# Editing an antibody Fv against a bacterial DUF2442 protein

## The starting design and how it sits

The starting design is an antibody Fv modelled against a bacterial DUF2442 domain-containing protein. All structures and outcomes here are computed, and none is measured in an assay.

Starting design: VH: QVQLVESGGGVVRPGRSLRLSCAASGFFIGRRNFNWVRQAPGKGLEWVAYIGNDGSTKYYRDSVKGRFTISRDDSKNTLYLQMNSLRTEDTAVYYCARSPNPDLSSGTPHGGLLVWGLGTTVTVSS VL: DIVMTQSPLSLSVTPGEPASISCRSSQSLLDSDGDTFLDWYLQKPGHSPQLLIYLVSNQESGVPDRFSGSGSGTEYTLKISRVEAEDVGVYYCMQSLQAPLTFGQGTKLEIK

Target: MPVFIDVEYLQGWSLFVVLSDGTTGALDLTPWRTQPLFAALDSERRCARVFINRHHQLEWPAGCILSAHEVYHLIKPIDEREAFS

Backbone model:
């Protein structure tokens, strides 16, 4: 199963992610905002503070953790230059 | 895989100029945030400058304001530090480093320095 | 400018023993969202600095679990539960709350 190797905040509730299998794409967390998993992510500022933890998961200081397998199906493939142009 | 490589260091006399480059590979620098950090021989780390993901937000430490200019060229995937009016106190290894996020409300530098370059040495001596 | 003060500046530790490094800021590093912008870096001999811990207590990818951070307000601590030979180097705290970003003076860790 691929894991996260890089992440960058895009805008709103969207992240750009890079996986160990070479997948790059946008991850939109907007549909997840109403779920208990994301209750602590109550602002774009908190969403933007994402990092990759020692287990290669997305983690936020507010306490949320996401593994690649939980969101792999939500990643919309995009070119890194397209994402950041 | 993800890498930053600095270049353009050298030995120069006081009052001269150098331009440092920081070439990124394995990722596109667009809309990402970067810093220059320096380390004088035998000394600690000292933050020098920041450039934000919008390309226009810039901050400098007071001792380099007016002399140093941070810039970016996203088409070349490269950051620059133009260093004018160099002083002996500017002698250091210069690192570039990626920041994850600005503070969204103020746009100021925020967050840790995630990816560090290899460093390039600048020596300013008579 | 926020002044960061580390202690001790030098530390010599027997392998397998714990180590603790303190960092104090001249003002609170807490922001309006309740996050605290204090990071820790290790610079191994002959290498670039590397991020160990960000936002007080969050370990960076690839950092061993023997490293932990804690603190709040103006007082912060980095702990190594069992020092190994590979932990040798200079440790820096840094505030990332506001420009200018500022580092502590560094703490050199050596093996006895």
């Amino acid at each position: 199963m691929p894991v996260f190797i890089d992440v960058e905040y895009l805008q709103g509730w969207s992240l750009f992610v890079v996986l160990s299998d070479g997948t790059t794409g946008a991850l939109d967390l907007t549909p997840w905002r109403t779920q208990p998993l994301f209750a602590a992510l109550d602002s774009e500022r908190r969403c933007a503070r994402v990092f990759i933890n020692r287990h290669h998961q997305l983690e936020w200081p507010a306490g949320c953790i996401l593994s690649a397998h939980e969101v792999y199906h939500l990643i919309k493939p995009i070119d890194e230059r397209e994402a950041f142009s | 895989q993800v890498q930053l490589v600095e270049s353009g260091g050298g030995v120069v006399r006081p009052g001269r100029s150098l331009r440092l480059s920081c070439a990124a590979s394995g990722f596109f620098i667009g809309r990402r945030n970067f810093n220059w950090v320096r380390q004088a021989p035998g000394k600690g780390l000292e933050w020098v400058a920041y450039i934000g993901n919008d390309g226009s937000t810039k901050y400098y430490r007071d001792s380099v304001k007016g002399r140093f200019t941070i810039s970016r060229d996203d088409s070349k995937n490269t950051l620059y530090l133009q260093m004018n009016s160099l002083r002996t106190e500017d002698t250091a290894v210069y690192y570039c480093a990626r920041s994850p996020n600005p503070d969204l409300s103020s746009g100021t530098p925020h967050g840790g320095l995630l990816v560090w370059g290899l460093g390039t040495t600048v020596t300013v001596s008579s | 400018d926020i002044v960061m003060t580390q202690s001790p500046l030098s530390l010599s530790v027997t392998p397998g023993e714990p180590a603790s490094i303190s960092c104090r800021s001249s003002q609170s590093l807490l922001d309006s969202d309740g996050d605290t912008f204090l990071d820790w870096y290790l610079q191994k001999p002959g290498h670039s600095p590397q991020l160990l811990i960000y936002l007080v207590s969050n370990q960076e990818s690839g950092v061993p679990d023997r490293f932990s951070g804690s603190g709040s307000g103006t007082e912060y601590t980095l702990k190594i539960s069992r020092v190994e030979a590979e932990d040798v180097g200079v440790y820096y705290c840094m505030q990332s709350l506001q420009a200018p970003l500022t580092f502590g003076q560094g703490t050199k860790l050596e093996i006895k």

Binder residues carry the prefix HC (heavy chain) or LC (light chain), and residues without one belong to the target. Numbering is sequential along each chain and follows no antibody scheme.

The Fv spans oppositely charged patches. On the acidic one, HC R32 pairs with E8 and E80, and HC R98 with D6 and E8, while HC F28 lies against the target's C-terminal helix. On the basic one, LC D31, LC D33 and LC D35 of CDR-L1 meet a helix bearing R45, R46 and R49. CDR-H3 reaches Y9 and R45, and the region around CDR-L2 covers F51, R54 and P61.

Each step edits the template, meaning the best design so far, and is compared with it.

## Step 1: HC R32Y and LC S61L

HC R32 in CDR-H1 forms salt bridges with E8 and E80 and rests against F84. LC S61 in CDR-L2 only grazes I52, N53 and R54.

The variant is a poorer predicted binder and is dropped. Its placement is too uncertain to show new contacts. Tyrosine cannot supply the positive charge that the glutamates pair with, a plausible cost, although the leucine may also contribute.

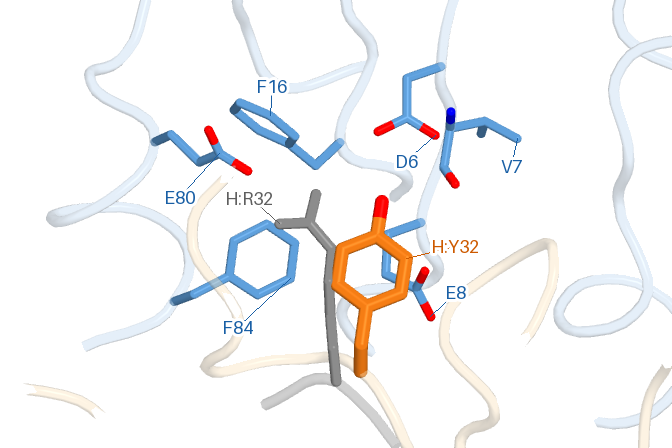
HC R32Y overlaid on the template's pose near E8, E80 and F84, with the old side chain gray, the new one orange and target residues blue. These views use one predicted model apiece and draw its polar contacts as dashes; the text counts only contacts that most of the models share.

## Step 2: HC N101Q and HC L104Y

Both edits enlarge CDR-H3 side chains. HC N101 lightly touches E8, Y9 and A48, and HC L104 leans on Y9.

Predicted affinity is about the same, so the template stays. HC Q101 reaches E8, but HC Y104 finds no lasting partner. Elsewhere, HC F28 gains contact with S85 and LC D35 loses its salt bridge to R46. These gains and losses may roughly cancel.

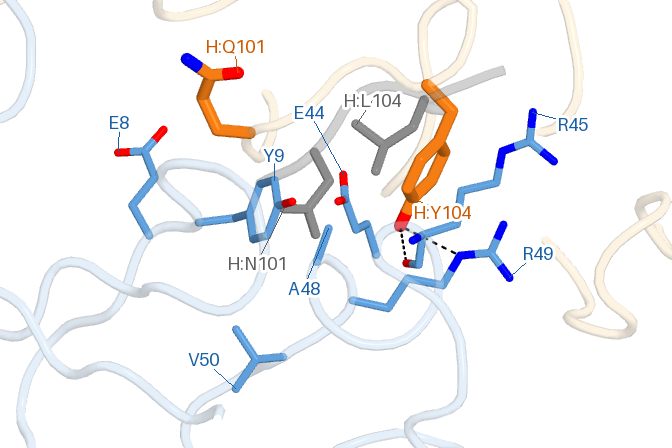
HC N101Q and HC L104Y with target residues E8, Y9, R45 and A48.

## Step 3: HC F28W and HC L104Y

HC F28 lies against E80, R81 and F84, with a backbone hydrogen bond to E80. HC L104, the partner of Y9, again becomes tyrosine.

Predicted affinity hardly moves, and neither edit is kept. No reliable pose emerges, so contacts cannot explain the result. A larger aromatic ring seems tolerable at HC position 28, with no sign of a benefit.

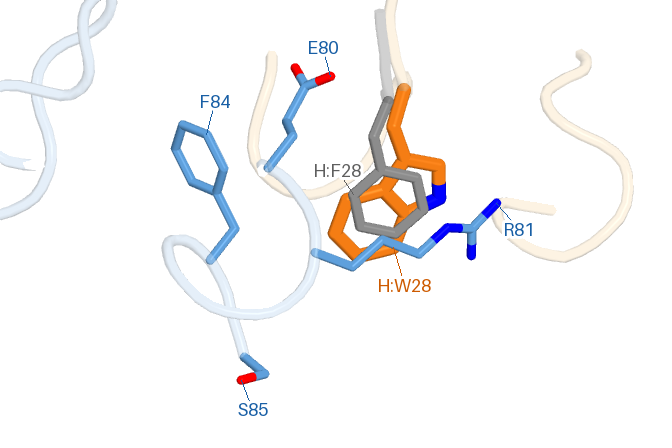
HC F28W beside target residues E80, R81, F84 and S85.

## Step 4: HC F28Y, HC N101Q and LC F37Y

Hydroxyl groups are added to HC F28, on the C-terminal helix, and LC F37, which rests on R49. HC N101, loosely adjacent to E8, Y9 and A48, is lengthened.

Together the edits are predicted to destabilize the complex, and they are set aside. The geometry is unresolved. Since HC N101Q is part of a neutral pair in step 2, suspicion leans toward the tyrosines, whose hydroxyls would be costly to bury without partners. None of the edits is isolated, however.

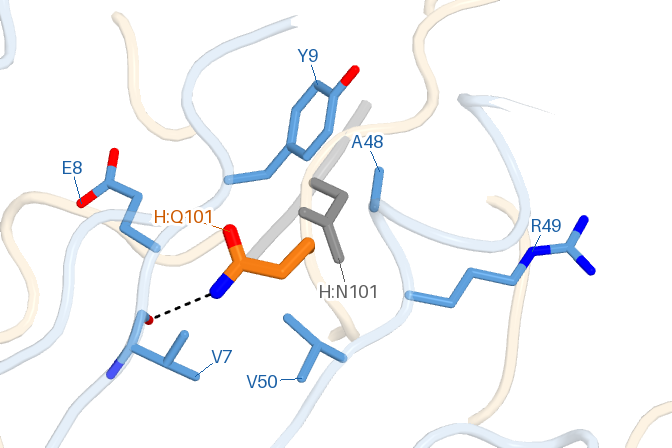
HC N101Q among target residues E8, Y9, A48 and V50.

## Step 5: LC D33W and LC S61W

LC D33 forms salt bridges with R45 and R49 and a backbone hydrogen bond with R46. LC S61 sits at the fringe of I52, N53 and R54.

With tryptophan at both sites, predicted affinity is lower, and the template stands. The variant cannot be placed with confidence. Removing a carboxylate from an arginine cluster is a likely penalty, and either bulky ring could be hard to accommodate.

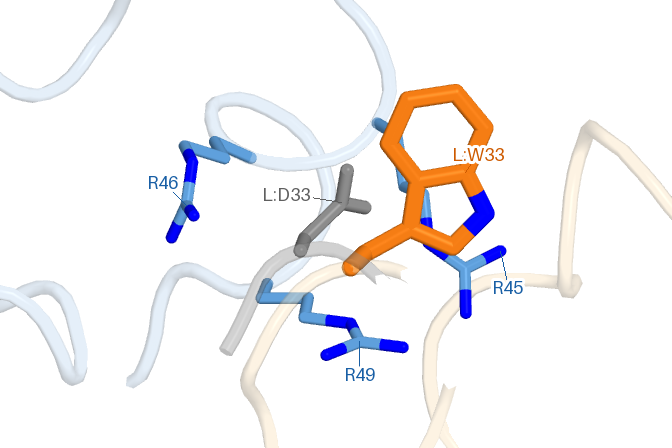
LC D33W with target residues R45, R46 and R49.

## Step 6: HC G30K, LC F37L and LC S61A

HC G30 brushes F84, LC F37 lies against R49, and LC S61 makes only glancing contact with I52 through R54.

Predicted affinity decreases, and the edits are discarded. Without a dependable pose, the cause stays open. Replacing glycine can restrict a loop's backbone and both LC edits shrink their side chains, but these effects cannot be separated here.

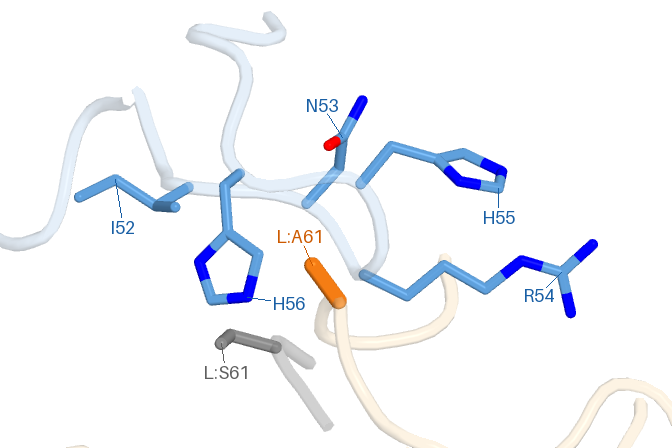
LC S61A overlaid on the template's pose near I52, N53 and R54.

## Step 7: HC F27K, HC P102L and LC F37L

HC F27 in CDR-H1 just reaches E80, and HC P102 in CDR-H3 has no consistent target contact. LC F37 rests on R49.

This variant is a far better predicted binder and becomes the template. HC K27 forms salt bridges with D6 and E8 and lies along E80. HC L102 packs against R45 and A48, while LC L37 only skims R49. LC Y54 picks up R49, and LC D33 gains a hydrogen bond to S43 but comes near the like-charged D42. HC D103 loses its salt bridge to R45.

Lysine plausibly suits the acidic patch, and leucine in CDR-H3 offers nonpolar surface to the basic helix. The gain belongs to the whole set, though, and LC F37L, also present in step 6, has no clear effect of its own.

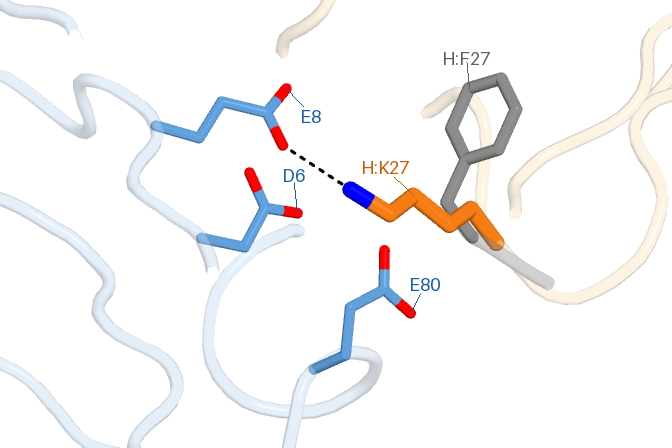
HC F27K near D6, E8 and E80, with the earlier binder overlaid on the new pose.

## Step 8: HC H110N, LC D35Y and LC L37F

HC H110 packs against R45, and LC D35 forms salt bridges with R46 and R49. LC L37, in faint contact with R49, reverts to phenylalanine.

The combination is predicted to destabilize the complex and is not kept. In a shifted pose, LC Y35 lies against R49 and P61 and hydrogen bonds to the R49 backbone. LC F37 regains R49, which HC N110 only grazes. HC L102 leaves R45 and A48, and HC K27 loses E8. The new aromatic packing apparently fails to repay the lost charge pairing and CDR-H3 packing.

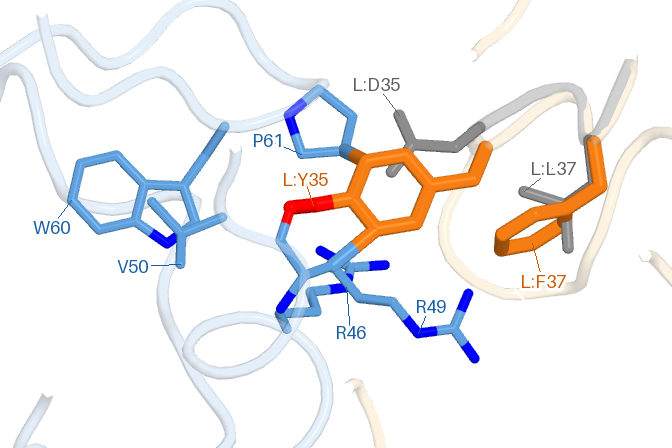
LC D35Y and LC L37F near R46, R49 and P61, with the template overlaid on the variant's pose.

## Step 9: HC P100Q and HC G112P

One proline leaves CDR-H3 and another enters. Neither HC P100 nor HC G112 holds a steady contact with the target.

Predicted affinity increases, and both edits join the template. HC Q100 hydrogen bonds to the V50 backbone and packs against F51, which HC P112 lightly touches. HC L114 also meets F51, HC L104 reaches Q11, and HC R31 bonds to the A83 backbone, while some packing on R45 and R49 is lost.

Glutamine offers a hydrogen-bonding amide that proline lacks, and the new proline may stiffen the loop in a useful shape. Either could account for the gain.

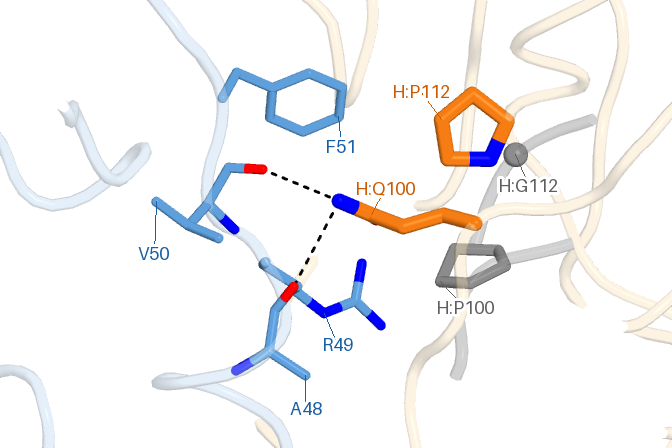
HC P100Q and HC G112P beside target residues A48, R49, V50 and F51.

## Step 10: HC S99G, HC Q100K and LC E60A

HC S99 has no regular partner on the target. HC Q100 engages the V50 backbone and F51, and LC E60 also lies against F51.

The variant is a comparable predicted binder, so the template is retained. Although the pose shifts, HC K100 keeps the backbone hydrogen bond and the F51 packing. HC G99 remains out of contact, and LC A60 merely brushes R54. Lysine may stand in for glutamine because both carry a hydrogen-bond donor on a flexible stalk.

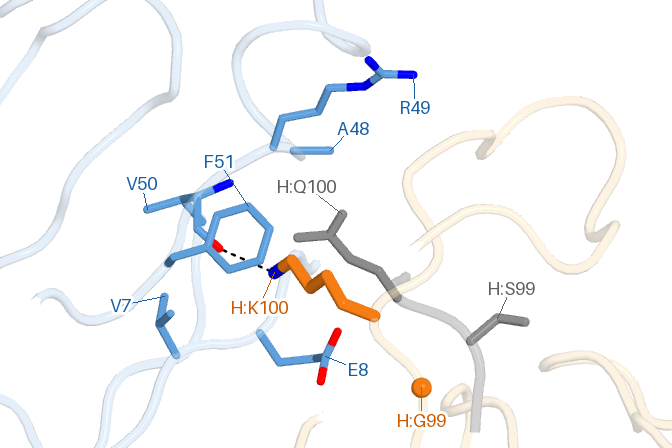
HC Q100K and HC S99G with target residues E8, V50 and F51.

## Step 11: HC K27H and HC R31Y

In the current template, HC K27 pairs with D6 and lies along E80. HC R31 bonds to the A83 backbone and rests on F84.

Predicted affinity is much lower, and both edits are rejected. HC H27 lacks the salt bridge and scarcely reaches E80. HC Y31 bonds to the F84 backbone and packs against F84 and S85, while HC F28 loses F84. Histidine is mostly uncharged at neutral pH, so both edits take positive charge from a loop facing acidic residues, which may explain the large drop.

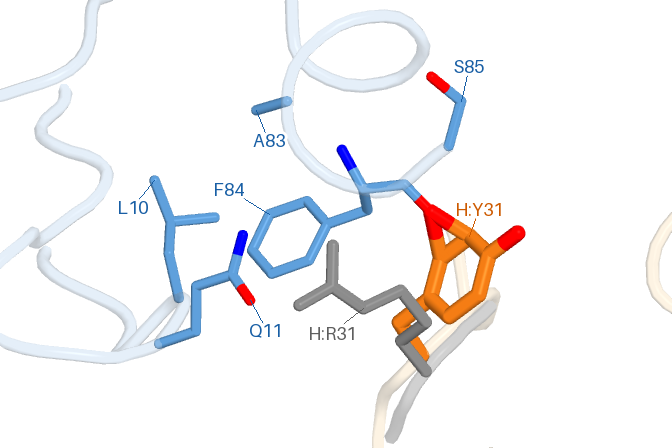
HC R31Y beside target residues A83, F84 and S85.

## Step 12: HC R31W and LC Y54S

HC R31, in contact with A83 and F84, becomes tryptophan. LC Y54, a framework residue lying against F51 and P61, becomes serine.

The result is a far poorer predicted binder, leaving the template as it is. HC W31 packs against L10 and F84, but LC S54 makes no lasting contact. HC Q100 loses F51, HC K27 loses D6, and HC R32 loses F84. Serine is probably too small to cover the nonpolar patch, and a neutral ring at HC position 31 may again unsettle CDR-H1.

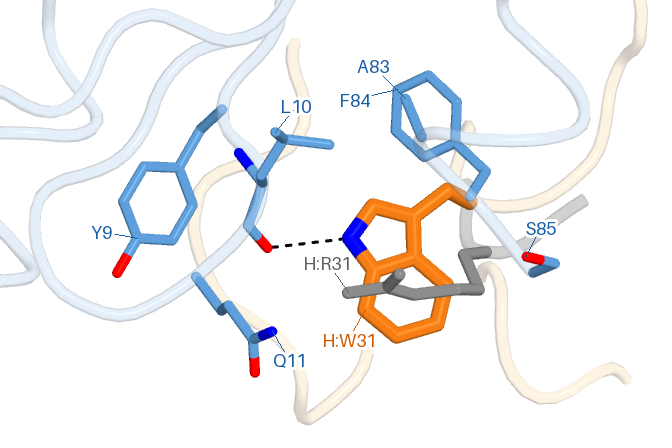
HC R31W with target residues L10, Q11, A83 and F84.

## Step 13: HC R98K, HC L102Y and LC N58D

HC R98 forms a salt bridge with E8, HC L102 nestles against A48 and R49, and LC N58 touches P61.

Predicted affinity decreases, so nothing carries forward. HC K98 and LC D58 keep the old partners, whereas HC Y102 moves to R45. HC Q100 loses its hold on V50 and F51, and HC D103 approaches the like-charged E44. The larger ring may displace CDR-H3, although the other edits could share the blame.

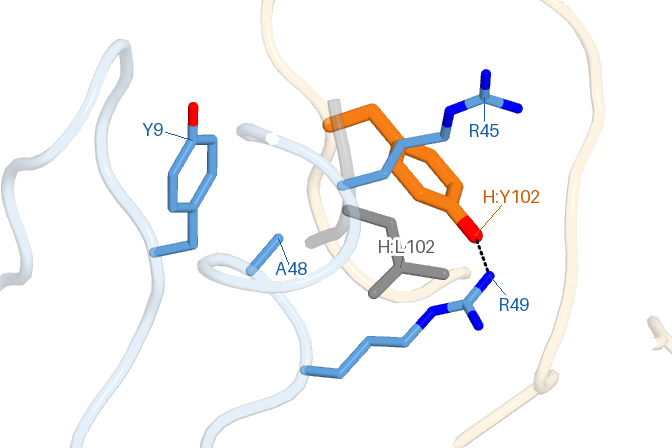
HC L102Y near target residues Y9, R45, A48 and R49.

## Step 14: HC F28E, HC R32I and LC S61W

HC F28 lies against R81, F84 and S85. HC R32 pairs with E8 and E80 and touches F84, while LC S61 skims I52 and N53.

These edits are predicted to destabilize the complex greatly and are dropped. There is no trustworthy pose to inspect. Chemically, CDR-H1 loses an aromatic ring and a positive charge while gaining a negative one near E80, all of which should suit this patch poorly.

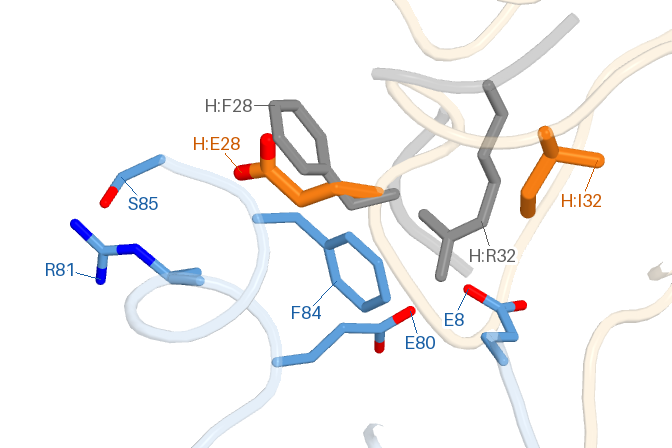
HC F28E and HC R32I with target residues E8, E80, R81 and F84.

## Step 15: HC N101Y and HC L114E

In the template, HC N101 hydrogen bonds to the Y9 backbone, and HC L114 packs against F51.

Predicted affinity decreases sharply, and the template stays. HC Y101 only grazes A48 and V50, and HC E114 has no stable contact. The pose shifts, taking HC K27 off D6 and E80 and moving HC F28 toward D6, E8 and F16. Tyrosine probably cannot reproduce the small amide's backbone bond, and glutamate is an unlikely partner for a phenyl ring.

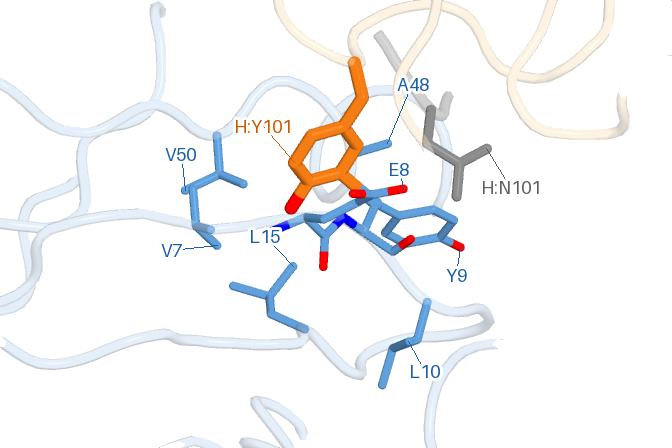
HC N101Y among target residues E8, Y9, A48 and V50.

## Step 16: HC R98T, HC Q100S and LC L55Q

HC R98 pairs with E8, HC Q100 engages V50 and F51, and LC L55 rests against R49 and P61.

The variant is a much poorer predicted binder and is not adopted. Its contacts are uncertain. Threonine cannot form the salt bridge, serine may be too short to reach where glutamine and lysine do, and LC Q55 puts a polar group where leucine packs. Any of these could contribute.

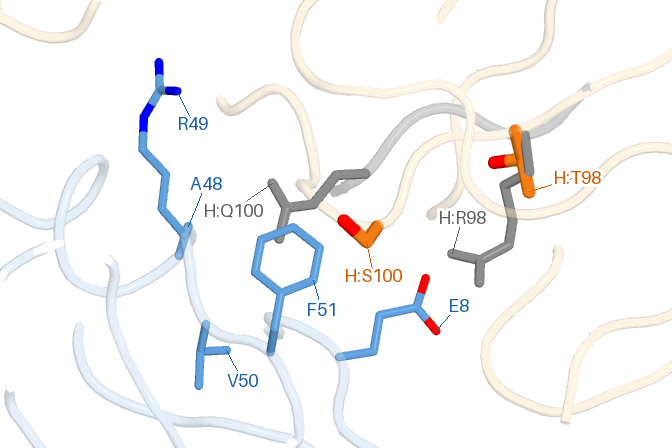
HC Q100S and HC R98T overlaid on the template's pose near E8, V50 and F51.

## The resulting design

The best design is the template from step 9, carrying HC F27K, HC P100Q, HC P102L, HC G112P and LC F37L. Its predicted affinity is far higher than that of the start, and its interface is modelled with moderate confidence.

Final design: VH: QVQLVESGGGVVRPGRSLRLSCAASGKFIGRRNFNWVRQAPGKGLEWVAYIGNDGSTKYYRDSVKGRFTISRDDSKNTLYLQMNSLRTEDTAVYYCARSQNLDLSSGTPHGPLLVWGLGTTVTVSS VL: DIVMTQSPLSLSVTPGEPASISCRSSQSLLDSDGDTLLDWYLQKPGHSPQLLIYLVSNQESGVPDRFSGSGSGTEYTLKISRVEAEDVGVYYCMQSLQAPLTFGQGTKLEIK

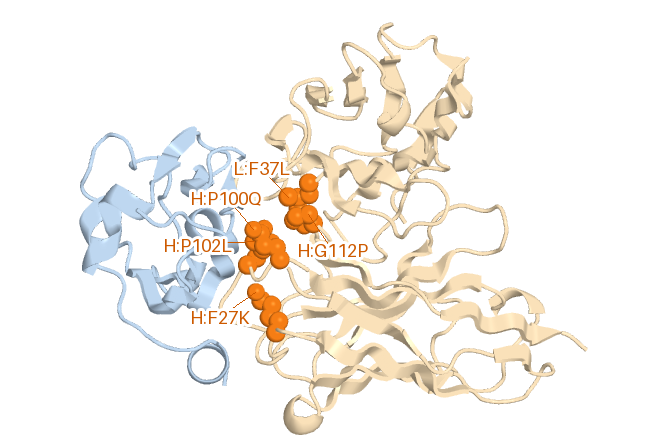
The whole final complex, with the target pale blue, the binder pale orange and side chains that differ from the start as orange spheres.

## What this target wants from a binder

The predictions favor matching each charged patch with its opposite. Basic side chains at HC positions 27, 32 and 98 face D6, E8 and E80, while aspartates at LC positions 31, 33 and 35 face R45, R46 and R49. At the edge, LC D65 pairs with R54. Along the C-terminal helix, the preferred arrangement has an aromatic ring at HC position 28 and arginine at HC position 31.

Between the patches, the models favor hydrogen bonds to the target's backbone, from a long donor such as glutamine or lysine at HC position 100 and from HC N101. They also favor nonpolar packing, with HC L102 on A48 and R49, and HC L114, LC Y54 and LC L55 across F51 and P61.

Because every step combines edits, these position-level preferences remain inferences. The predictions argue against removing positive charge from CDR-H1, trading CDR-L1 aspartates for aromatics, placing tyrosine at HC position 101 or 102, and swapping the nonpolar cover of F51 for small or acidic side chains.